The starting design is a 125-residue nanobody directed at the transcriptional repressor LexA from Bacillota, and the target chain may be just one domain of that protein. All structures and binding effects here are model predictions, so experiments might show something different.

Target sequence: MYSNLYYKQVEILNFIKYSTNENGYSPSIREIAKGVNLNSSSTVFCHLKKLEKLGYIKRKPNQPRSIIVLD

Starting nanobody: QVQLQESGGGLVQAGGSLRLSCTTSGFISNAAIMSWFRQAPGEEREFVGAITRFGGKTYYADSVKGRFTISRDNAKNTFYLQMNSLKTEDTAVYYCAASILYRSDTSDEEEYDYWGQGTQVTVSS

This is the structural model for those sequences.
Amino acid sequence: MYSNLYYKQVEILNFIKYSTNENGYSPSIREIAKGVNLNSSSTVFCHLKKLEKLGYIKRKPNQPRSIIVLD
Amino acid sequence: QVQLQESGGGLVQAGGSLRLSCTTSGFISNAAIMSWFRQAPGEEREFVGAITRFGGKTYYADSVKGRFTISRDNAKNTFYLQMNSLKTEDTAVYYCAASILYRSDTSDEEEYDYWGQGTQVTVSS
């Protein structure tokens, strides 16, 4: 089912789902970085781009908290 | 290849205690939710409890609440079910299960992607 994802990408996807469920809105990139123990928002951004390309999420550029997890 | 392995089942007298273990490997070690289910002969599989990777939240079926405790040791990729004050009604095959993605309904067995083979727990009076 998720064989085309790396462990960190799965962790990021799960953090987004968990955080959105807890708060009622999607996390910022900085919150994702903290939640998955990455020091760099640019590293998170690279993973988000890959997740979007693979069809797991949708986001709007330059809009914070715009990440939607797709089915 | 086996990626979820239960252990620790056996025969125990009512009122006793038993600890089950579930060891994960590979991709499954990144699962968002780990759970225990059980199935008695002739019954449907029922939810026992679960733990989330983020937040460490635990959930229990009403029938085991206060008697069973779920925990995990991330360093060992191991997930535990501590069963205390056992009753004959707890006799069942116990399965660990993993959901790779986070889901808000931890009790729905259809949400779990991977299942162990099961370990028998028998509680005698």
């Amino acid at each position: 089912m998720y064989s085309n994802l790396y462990y960190k990408q799965v962790e990021i996807l799960n953090f987004i789902k968990y955080s959105t469920n807890e708060n009622g809105y999607s996390p910022s990139i900085r919150e994702i970085a903290k939640g998955v123990n990455l020091n760099s928002s640019s590293t998170v951004f690279c993973h988000l781009k890959k997740l979007e390309k693979l069809g797991y999420i949708k986001r709007k550029p330059n809009q914070p908290r715009s990440i939607i997890v797709l089915d | 290849q086996v990626q979820l392995q239960e252990s620790g089942g056996g025969l125990v007298q009512a009122g006793g205690s038993l600890r089950l273990s579930c060891t994960t490997s590979g991709f499954i070690s990144n699962a968002a939710i780990m759970s225990w289910f059980r199935q008695a002969p002739g019954e449907e599989r029922e939810f026992v409890g679960a733990i989330t990777r983020f937040g460490g939240k635990t959930y229990y079926a009403d029938s085991v609440k206060g008697r069973f405790t779920i925990s995990r040791d991330n360093a060992k990729n191991t997930f535990y079910l501590q069963m205390n004050s056992l009753k004959t009604e707890d006799t069942a095959v116990y399965y660990c299960a993993a959901s790779i993605l986070y889901r808000s309904d931890t009790s729905d067995e259809e949400e779990y992607d991977y299942w162990g083979q099961g370990t028998q727990v028998t509680v005698s009076s």

Residues are numbered sequentially along each chain, not by an antibody scheme. The nanobody sits against a largely helical stretch near the target's N-terminus. In CDR1, G26, F27 and N30 hydrogen-bond with target Y7, F27 lies against target Y2, Y7 and V10, and A32 meets target N14. In CDR2, F54 rests among target E11, N14, F15 and Y18, while K57 forms a salt bridge with target E22. In CDR3, I100 and L101 touch target Y2, the backbones of I100 and Y102 hydrogen-bond to target N14, and Y102 extends across target K17, Y18 and N21.

Every swap is in the nanobody. Each candidate is built on and compared with the baseline, meaning the best design so far.

Does I100Y weaken or strengthen the predicted association with the target? It weakens it, so the starting design remains the baseline. This CDR3 position keeps its backbone hydrogen bond to target N14, but the tyrosine leans on target V10 where isoleucine met target Y2. Binder F27 also loses its own contact with V10, which suggests that the larger ring competes with a neighbour for the same surface.

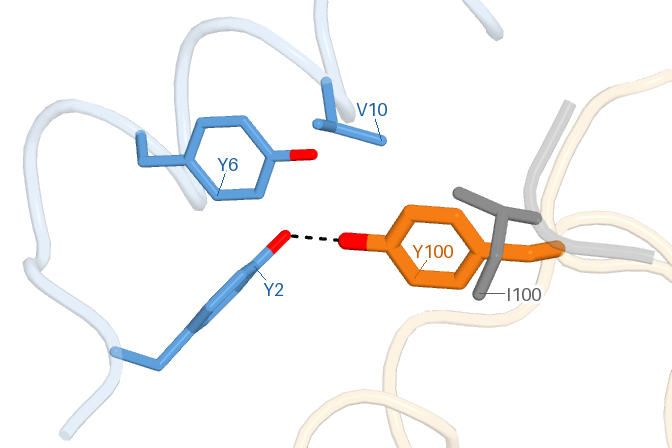
I100Y is shown with target Y2, Y6 and V10, with the old side chain gray, the new one orange and the target's residues blue. In every panel, a dashed line is a polar contact in that particular model; the text goes by what most predictions agree on, which may be fewer bonds.

Would I28A/N30H/R103S/E111D count as an affinity-maturing change? Yes, predicted affinity improves, and this becomes the baseline. In CDR1, N30 touched target V10 and bonded to the backbone of target Y7, whereas H30 lies against Y7 and hydrogen-bonds to target E11. Binder F27 gains contact with target S3, and binder F54 loses contact with E11. The new A28 in CDR1 and S103 and D111 in CDR3 make no lasting contact. Histidine, a ring that can also hydrogen-bond, is a plausible contributor, but the four swaps come together and none can take sole credit.

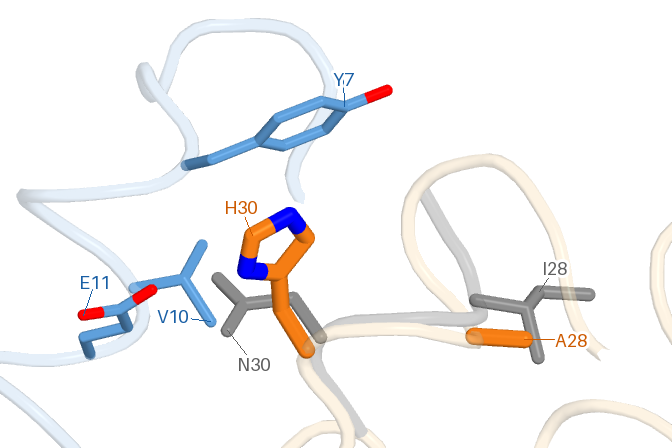
N30H and I28A are shown with target Y7, V10 and E11.

If T52L is introduced, is binding predicted to drop? No, it is predicted to stay about level, and T52 is kept. The CDR2 threonine does not engage the target, while leucine reaches target Y18. An extra nonpolar contact does not necessarily make a better design.

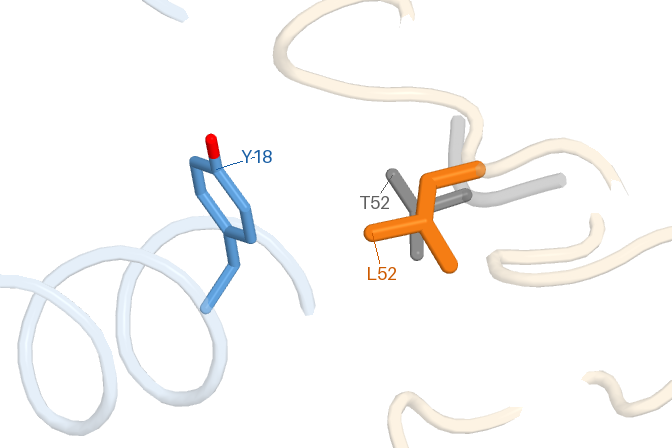
T52L is shown with target Y18.

Which direction does computed binding move with G26Y/H30K? Downward, so neither CDR1 swap is kept. G26 grazes target Y7 in the baseline, and Y26 finds no stable partner. K30 still lies against Y7 but lacks histidine's hydrogen bond to target E11, and binder F27 loses target S3. A positive charge near a glutamate does not guarantee a salt bridge, though either swap could be behind the decline.

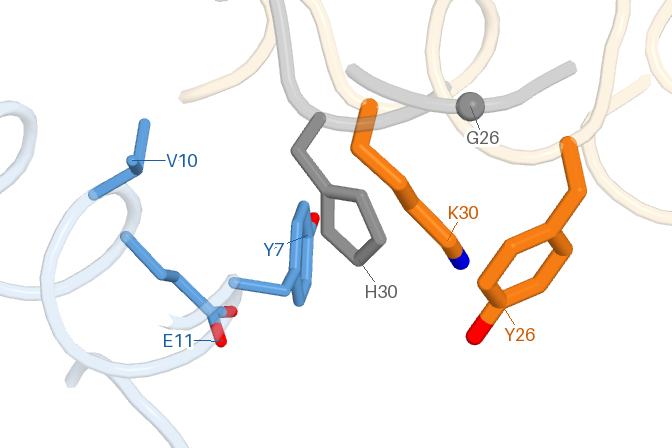
H30K and G26Y are shown with target Y7, V10 and E11.

Does S104T make the nanobody stickier to the target? No, it is modelled as about equally sticky, and S104 stays. Serine and threonine both merely brush target N21 from CDR3, so the added methyl group seems to have little to work with.

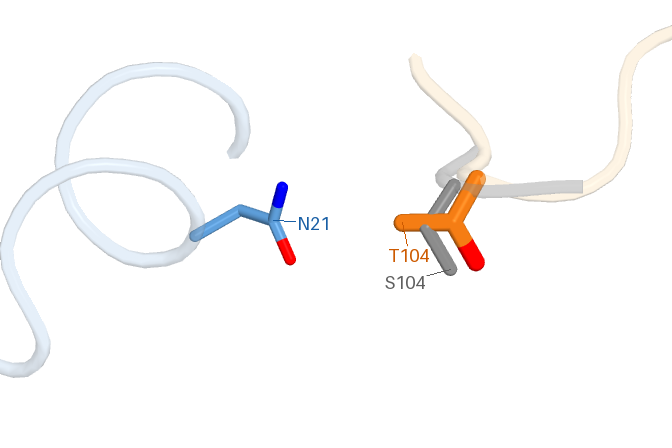
S104T is shown with target N21.

Does the M34T/S99A candidate hold onto the target as well as before? Yes, it is predicted to hold even better, and it becomes the baseline. Neither position 34 in CDR1 nor position 99 in CDR3 makes a lasting target contact before or after, so the contacts do not explain the gain. An effect on how the loops are supported is possible.

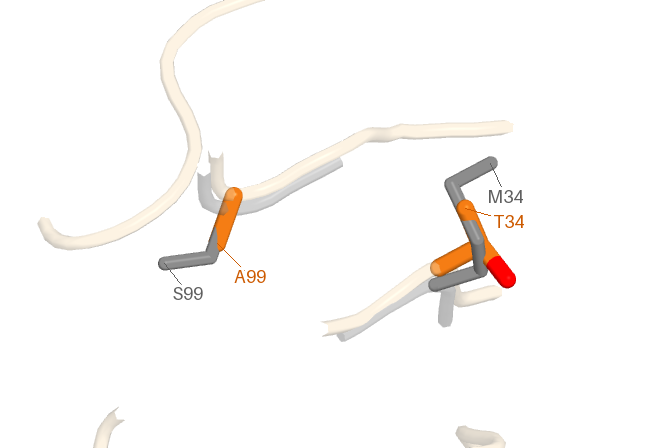
M34T and S99A are shown, with no target residue close enough to be drawn.

Does D105R weaken or strengthen the modelled association? It strengthens it, and R105 joins the baseline. This CDR3 position goes from negative to positive without engaging the target in either form, while nearby binder Y102 gains a close contact with target N14. The benefit may be indirect, through loop shape or overall charge.

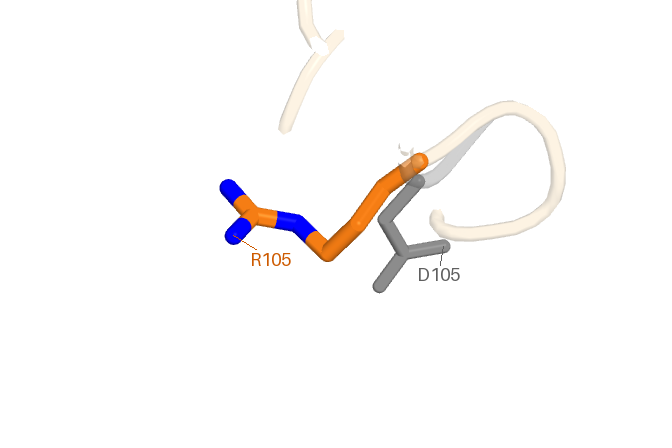
D105R is shown, with no target residue near enough to appear.

Would G26R be considered affinity-maturing? No, it sharply erodes predicted affinity and is dropped. Arginine presses against target Y7, which the CDR1 glycine only grazed, but binder H30 loses both its hydrogen bond and its packing with target E11. Glycine allows backbone shapes that other residues resist, so replacing it may shift the loop.

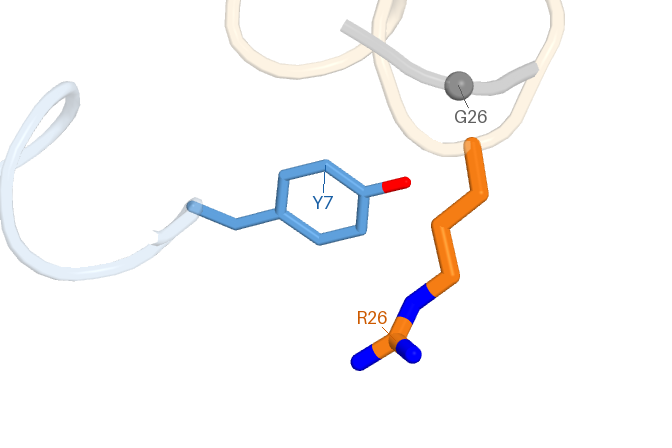
G26R is shown with target Y7.

Suppose H30D is introduced: is binding expected to drop? Yes, it is predicted to drop steeply, and H30 stays. Histidine lies against target Y7 and E11 and hydrogen-bonds to the latter, whereas aspartate only skims target Y7 and N14. The ring is gone from this CDR1 site, and the new negative charge is probably repelled by E11.

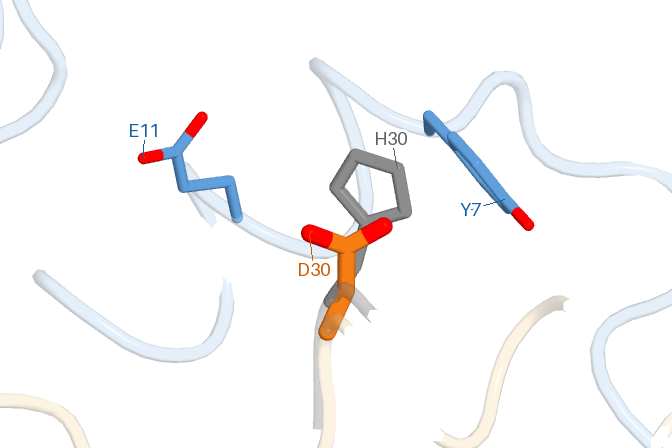
H30D is shown with target Y7 and E11.

Which way does predicted binding move with G26Y alone? Far downward, leaving the baseline unchanged. The tyrosine makes fuller contact with target Y7 than glycine does, but binder F27 loses target Y2, and binder H30 loses its hold on target E11. Arginine at position 26 also cost the E11 contacts, which points to a problem of bulk or backbone shape in CDR1 more than charge.

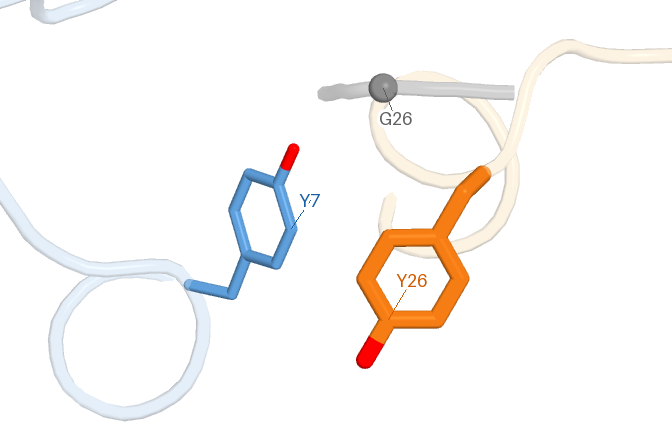
G26Y is shown with target Y7.

Does H30N/F54W make the nanobody stickier? No, it is predicted to be much less sticky, and the pair is set aside. N30 touches target Y7 and V10, and CDR1 regains its original hydrogen bonds with Y7, but histidine's bond to target E11 is gone. In CDR2, W54 keeps target N14, F15 and Y18, trades target V36 for E11, and bonds to the backbone of target G35. Binder K57 also adds packing against target E22. These contacts do not readily explain so large a loss, and the two swaps cannot be separated.

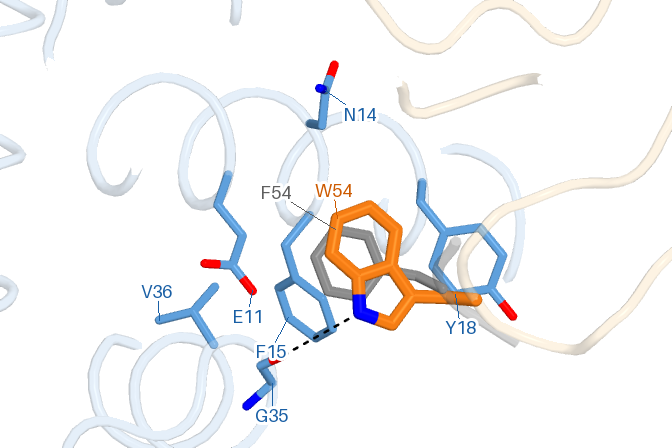
F54W is shown with target E11, N14, F15, Y18, G35 and V36.

Does the G55T/K57Y candidate still hold on as well as the baseline? No, its computed hold is far poorer, and both CDR2 swaps are discarded. T55 settles against target Y18, which glycine hardly reached, but Y57 has no lasting partner and the salt bridge with target E22 disappears. Losing that charge pair is a likely cause, although replacing the glycine could also strain the loop.

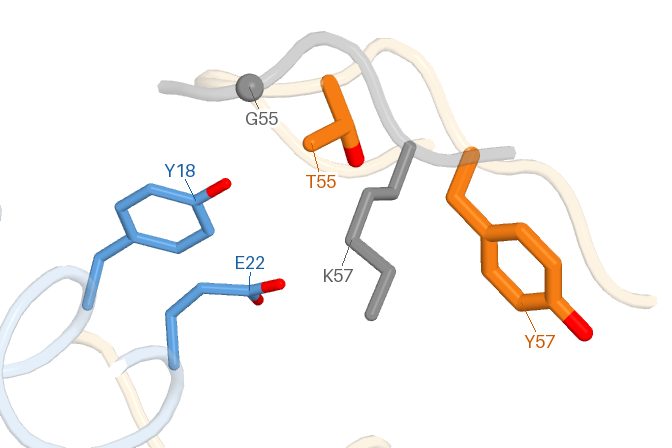
G55T and K57Y are shown with target Y18 and E22.

Does T52Y weaken or strengthen the predicted association? It does neither appreciably, so T52 remains. Tyrosine, like threonine, makes no persistent target contact here. Together with the leucine result, this suggests a CDR2 position that tolerates larger side chains without profiting from them.

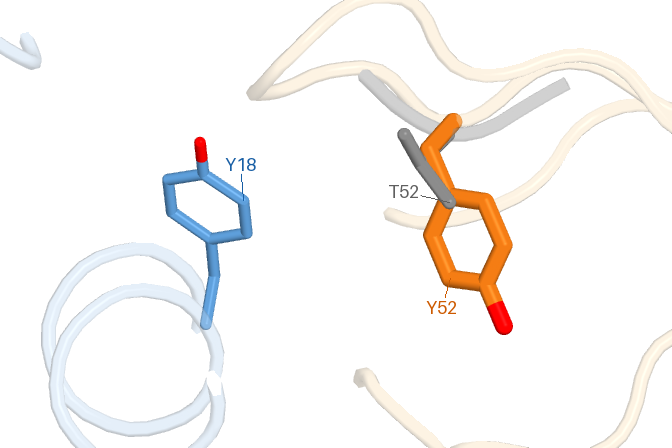
T52Y is shown with target Y18.

Would F54D mature the nanobody's affinity? No, predicted affinity falls heavily, and F54 is retained. The CDR2 phenylalanine nestles among target N14, F15, Y18 and V36, while aspartate makes only glancing contact with Y18. Binder H30 also loses its packing against target E11. A short, charged side chain appears ill suited to this largely aromatic and nonpolar patch.

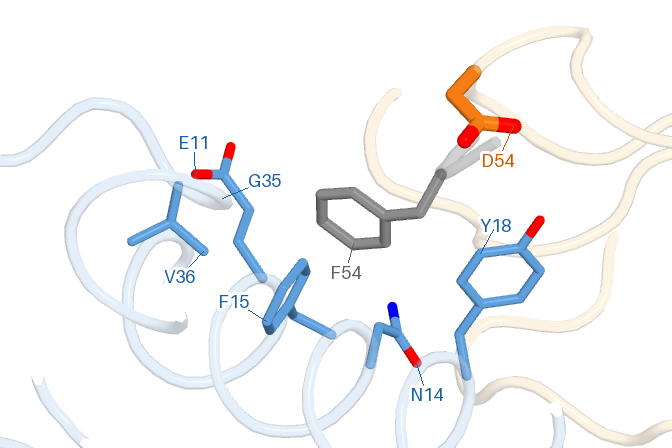
F54D is shown with target E11, N14, F15, Y18, G35 and V36.

With G26R/H30N/A32H/F54I introduced, is binding predicted to drop? Yes, by a large margin, and the baseline stands. Before the swaps, the CDR1 positions meet target Y7, E11 and N14, and F54 covers the patch around target F15. Afterwards the nanobody cannot be placed reliably on the target, so its new contacts are unknown. G26R is damaging alone, but each swap's share here is unclear.

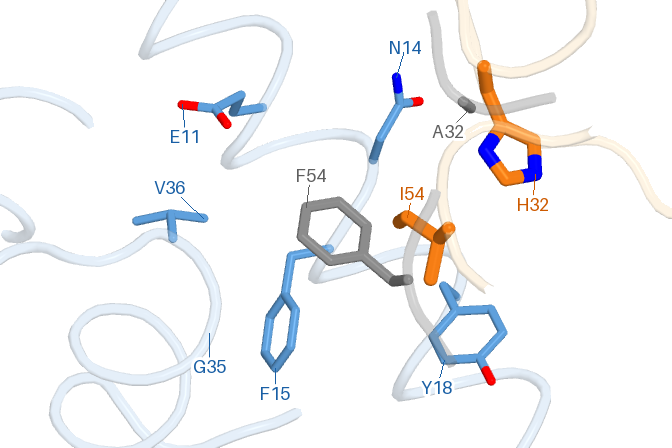
F54I and A32H are shown with target E11, N14, F15, Y18, G35 and V36.

In which direction does L101N move modelled binding? Downward, so L101 stays. Both side chains touch target Y2 from CDR3, but with asparagine present, binder F27 loses its contact with Y2. Leucine may sustain a nonpolar cluster around that ring better than a polar amide can.

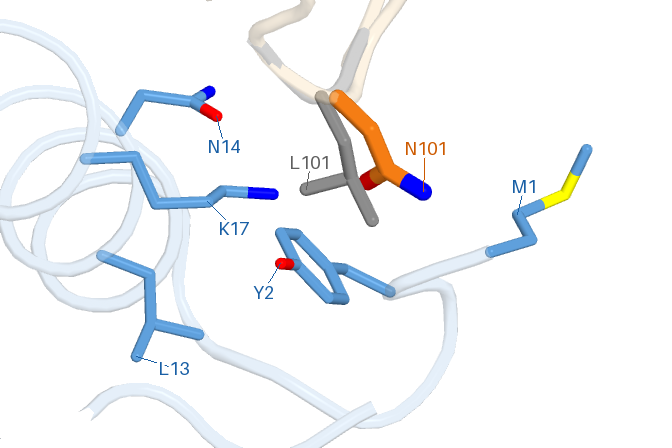
L101N is shown with target M1, Y2, L13, N14 and K17.

Is the nanobody stickier with G26Y/Y102R? No, it is computed to be far less sticky, and neither swap is carried forward. Y26, like glycine, only grazes target Y7. In CDR3, Y102 spans target N14, K17, Y18 and N21 and hydrogen-bonds with N14 and N21, whereas arginine just brushes N14 and K17. Binder H30 gains a backbone bond to N14 and binder I100 reaches target V10, but the hydrogen bond from H30 to target E11 and the salt bridge from K57 to target E22 both vanish. Losing the tyrosine probably matters, yet G26Y alone is enough for a large predicted decline.

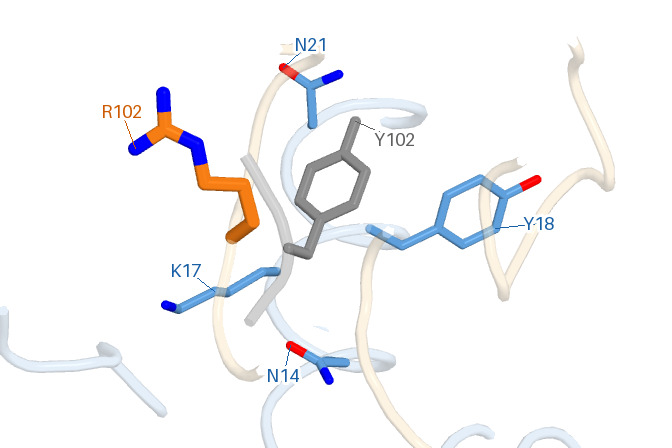
Y102R is shown with target N14, K17, Y18 and N21.

Does the G26K/H30I candidate grip the target as well as before? No, it is predicted to hold on less well, and it is not adopted. In CDR1, K26 stays at the fringe of target Y7, and F27 gains a backbone hydrogen bond to that residue. I30 touches target Y7, V10 and E11, but its side chain cannot hydrogen-bond to E11 as histidine does. That missing bond or the lost glycine could account for the result.

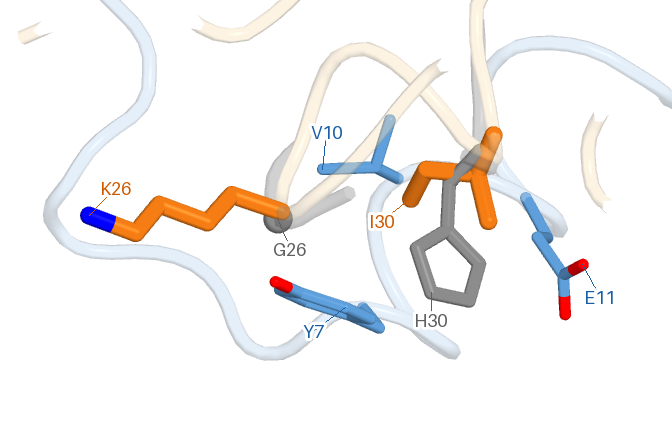
H30I and G26K are shown with target Y7, V10 and E11.

The best design overall carries I28A/N30H/M34T/S99A/R103S/D105R/E111D. It is predicted to bind far better than the start, and its interface is modelled with confidence.

Final nanobody: QVQLQESGGGLVQAGGSLRLSCTTSGFASHAAITSWFRQAPGEEREFVGAITRFGGKTYYADSVKGRFTISRDNAKNTFYLQMNSLKTEDTAVYYCAAAILYSSRTSDEEDYDYWGQGTQVTVSS

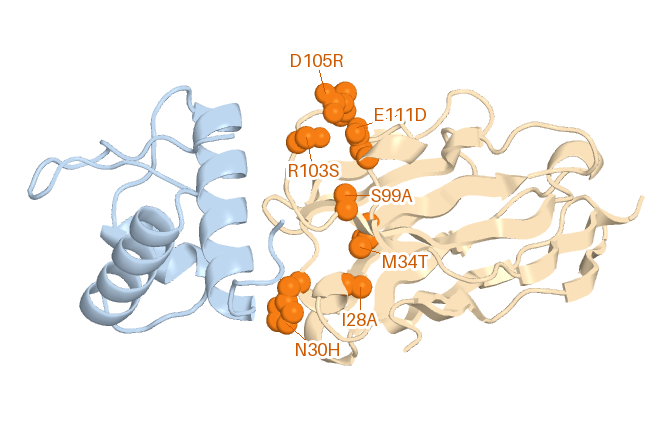
The whole final complex is shown with the target pale blue, the binder pale orange and the side chains that differ from the start as orange spheres.

What does this target want from a binder? The predictions favor rings along its helical face and N-terminal loop: F27 against target Y2, S3, Y7 and V10, F54 in the patch of target N14, F15, Y18 and V36, and Y102 across target N14, K17, Y18 and N21. At position 30 they favor histidine, which both lies against target Y7 and hydrogen-bonds to target E11. Nonpolar I100 and L101 meet target Y2, which also hydrogen-bonds with binder Y114. Small A32 and the CDR3 backbone engage target N14, while positive R53 and K57 pair with target E11 and E22, respectively. Swaps outside the contact surface, such as D105R, can help too.

The predictions argue against large residues in place of G26, aspartate at 30 or 54, tyrosine at 100 and asparagine at 101. Less certainly, because those swaps come paired with others, they also discourage replacing K57 or Y102. They are indifferent to the swaps tried at 52 and 104, and overall they favor keeping the established rings and polar links over adding contacts at their expense.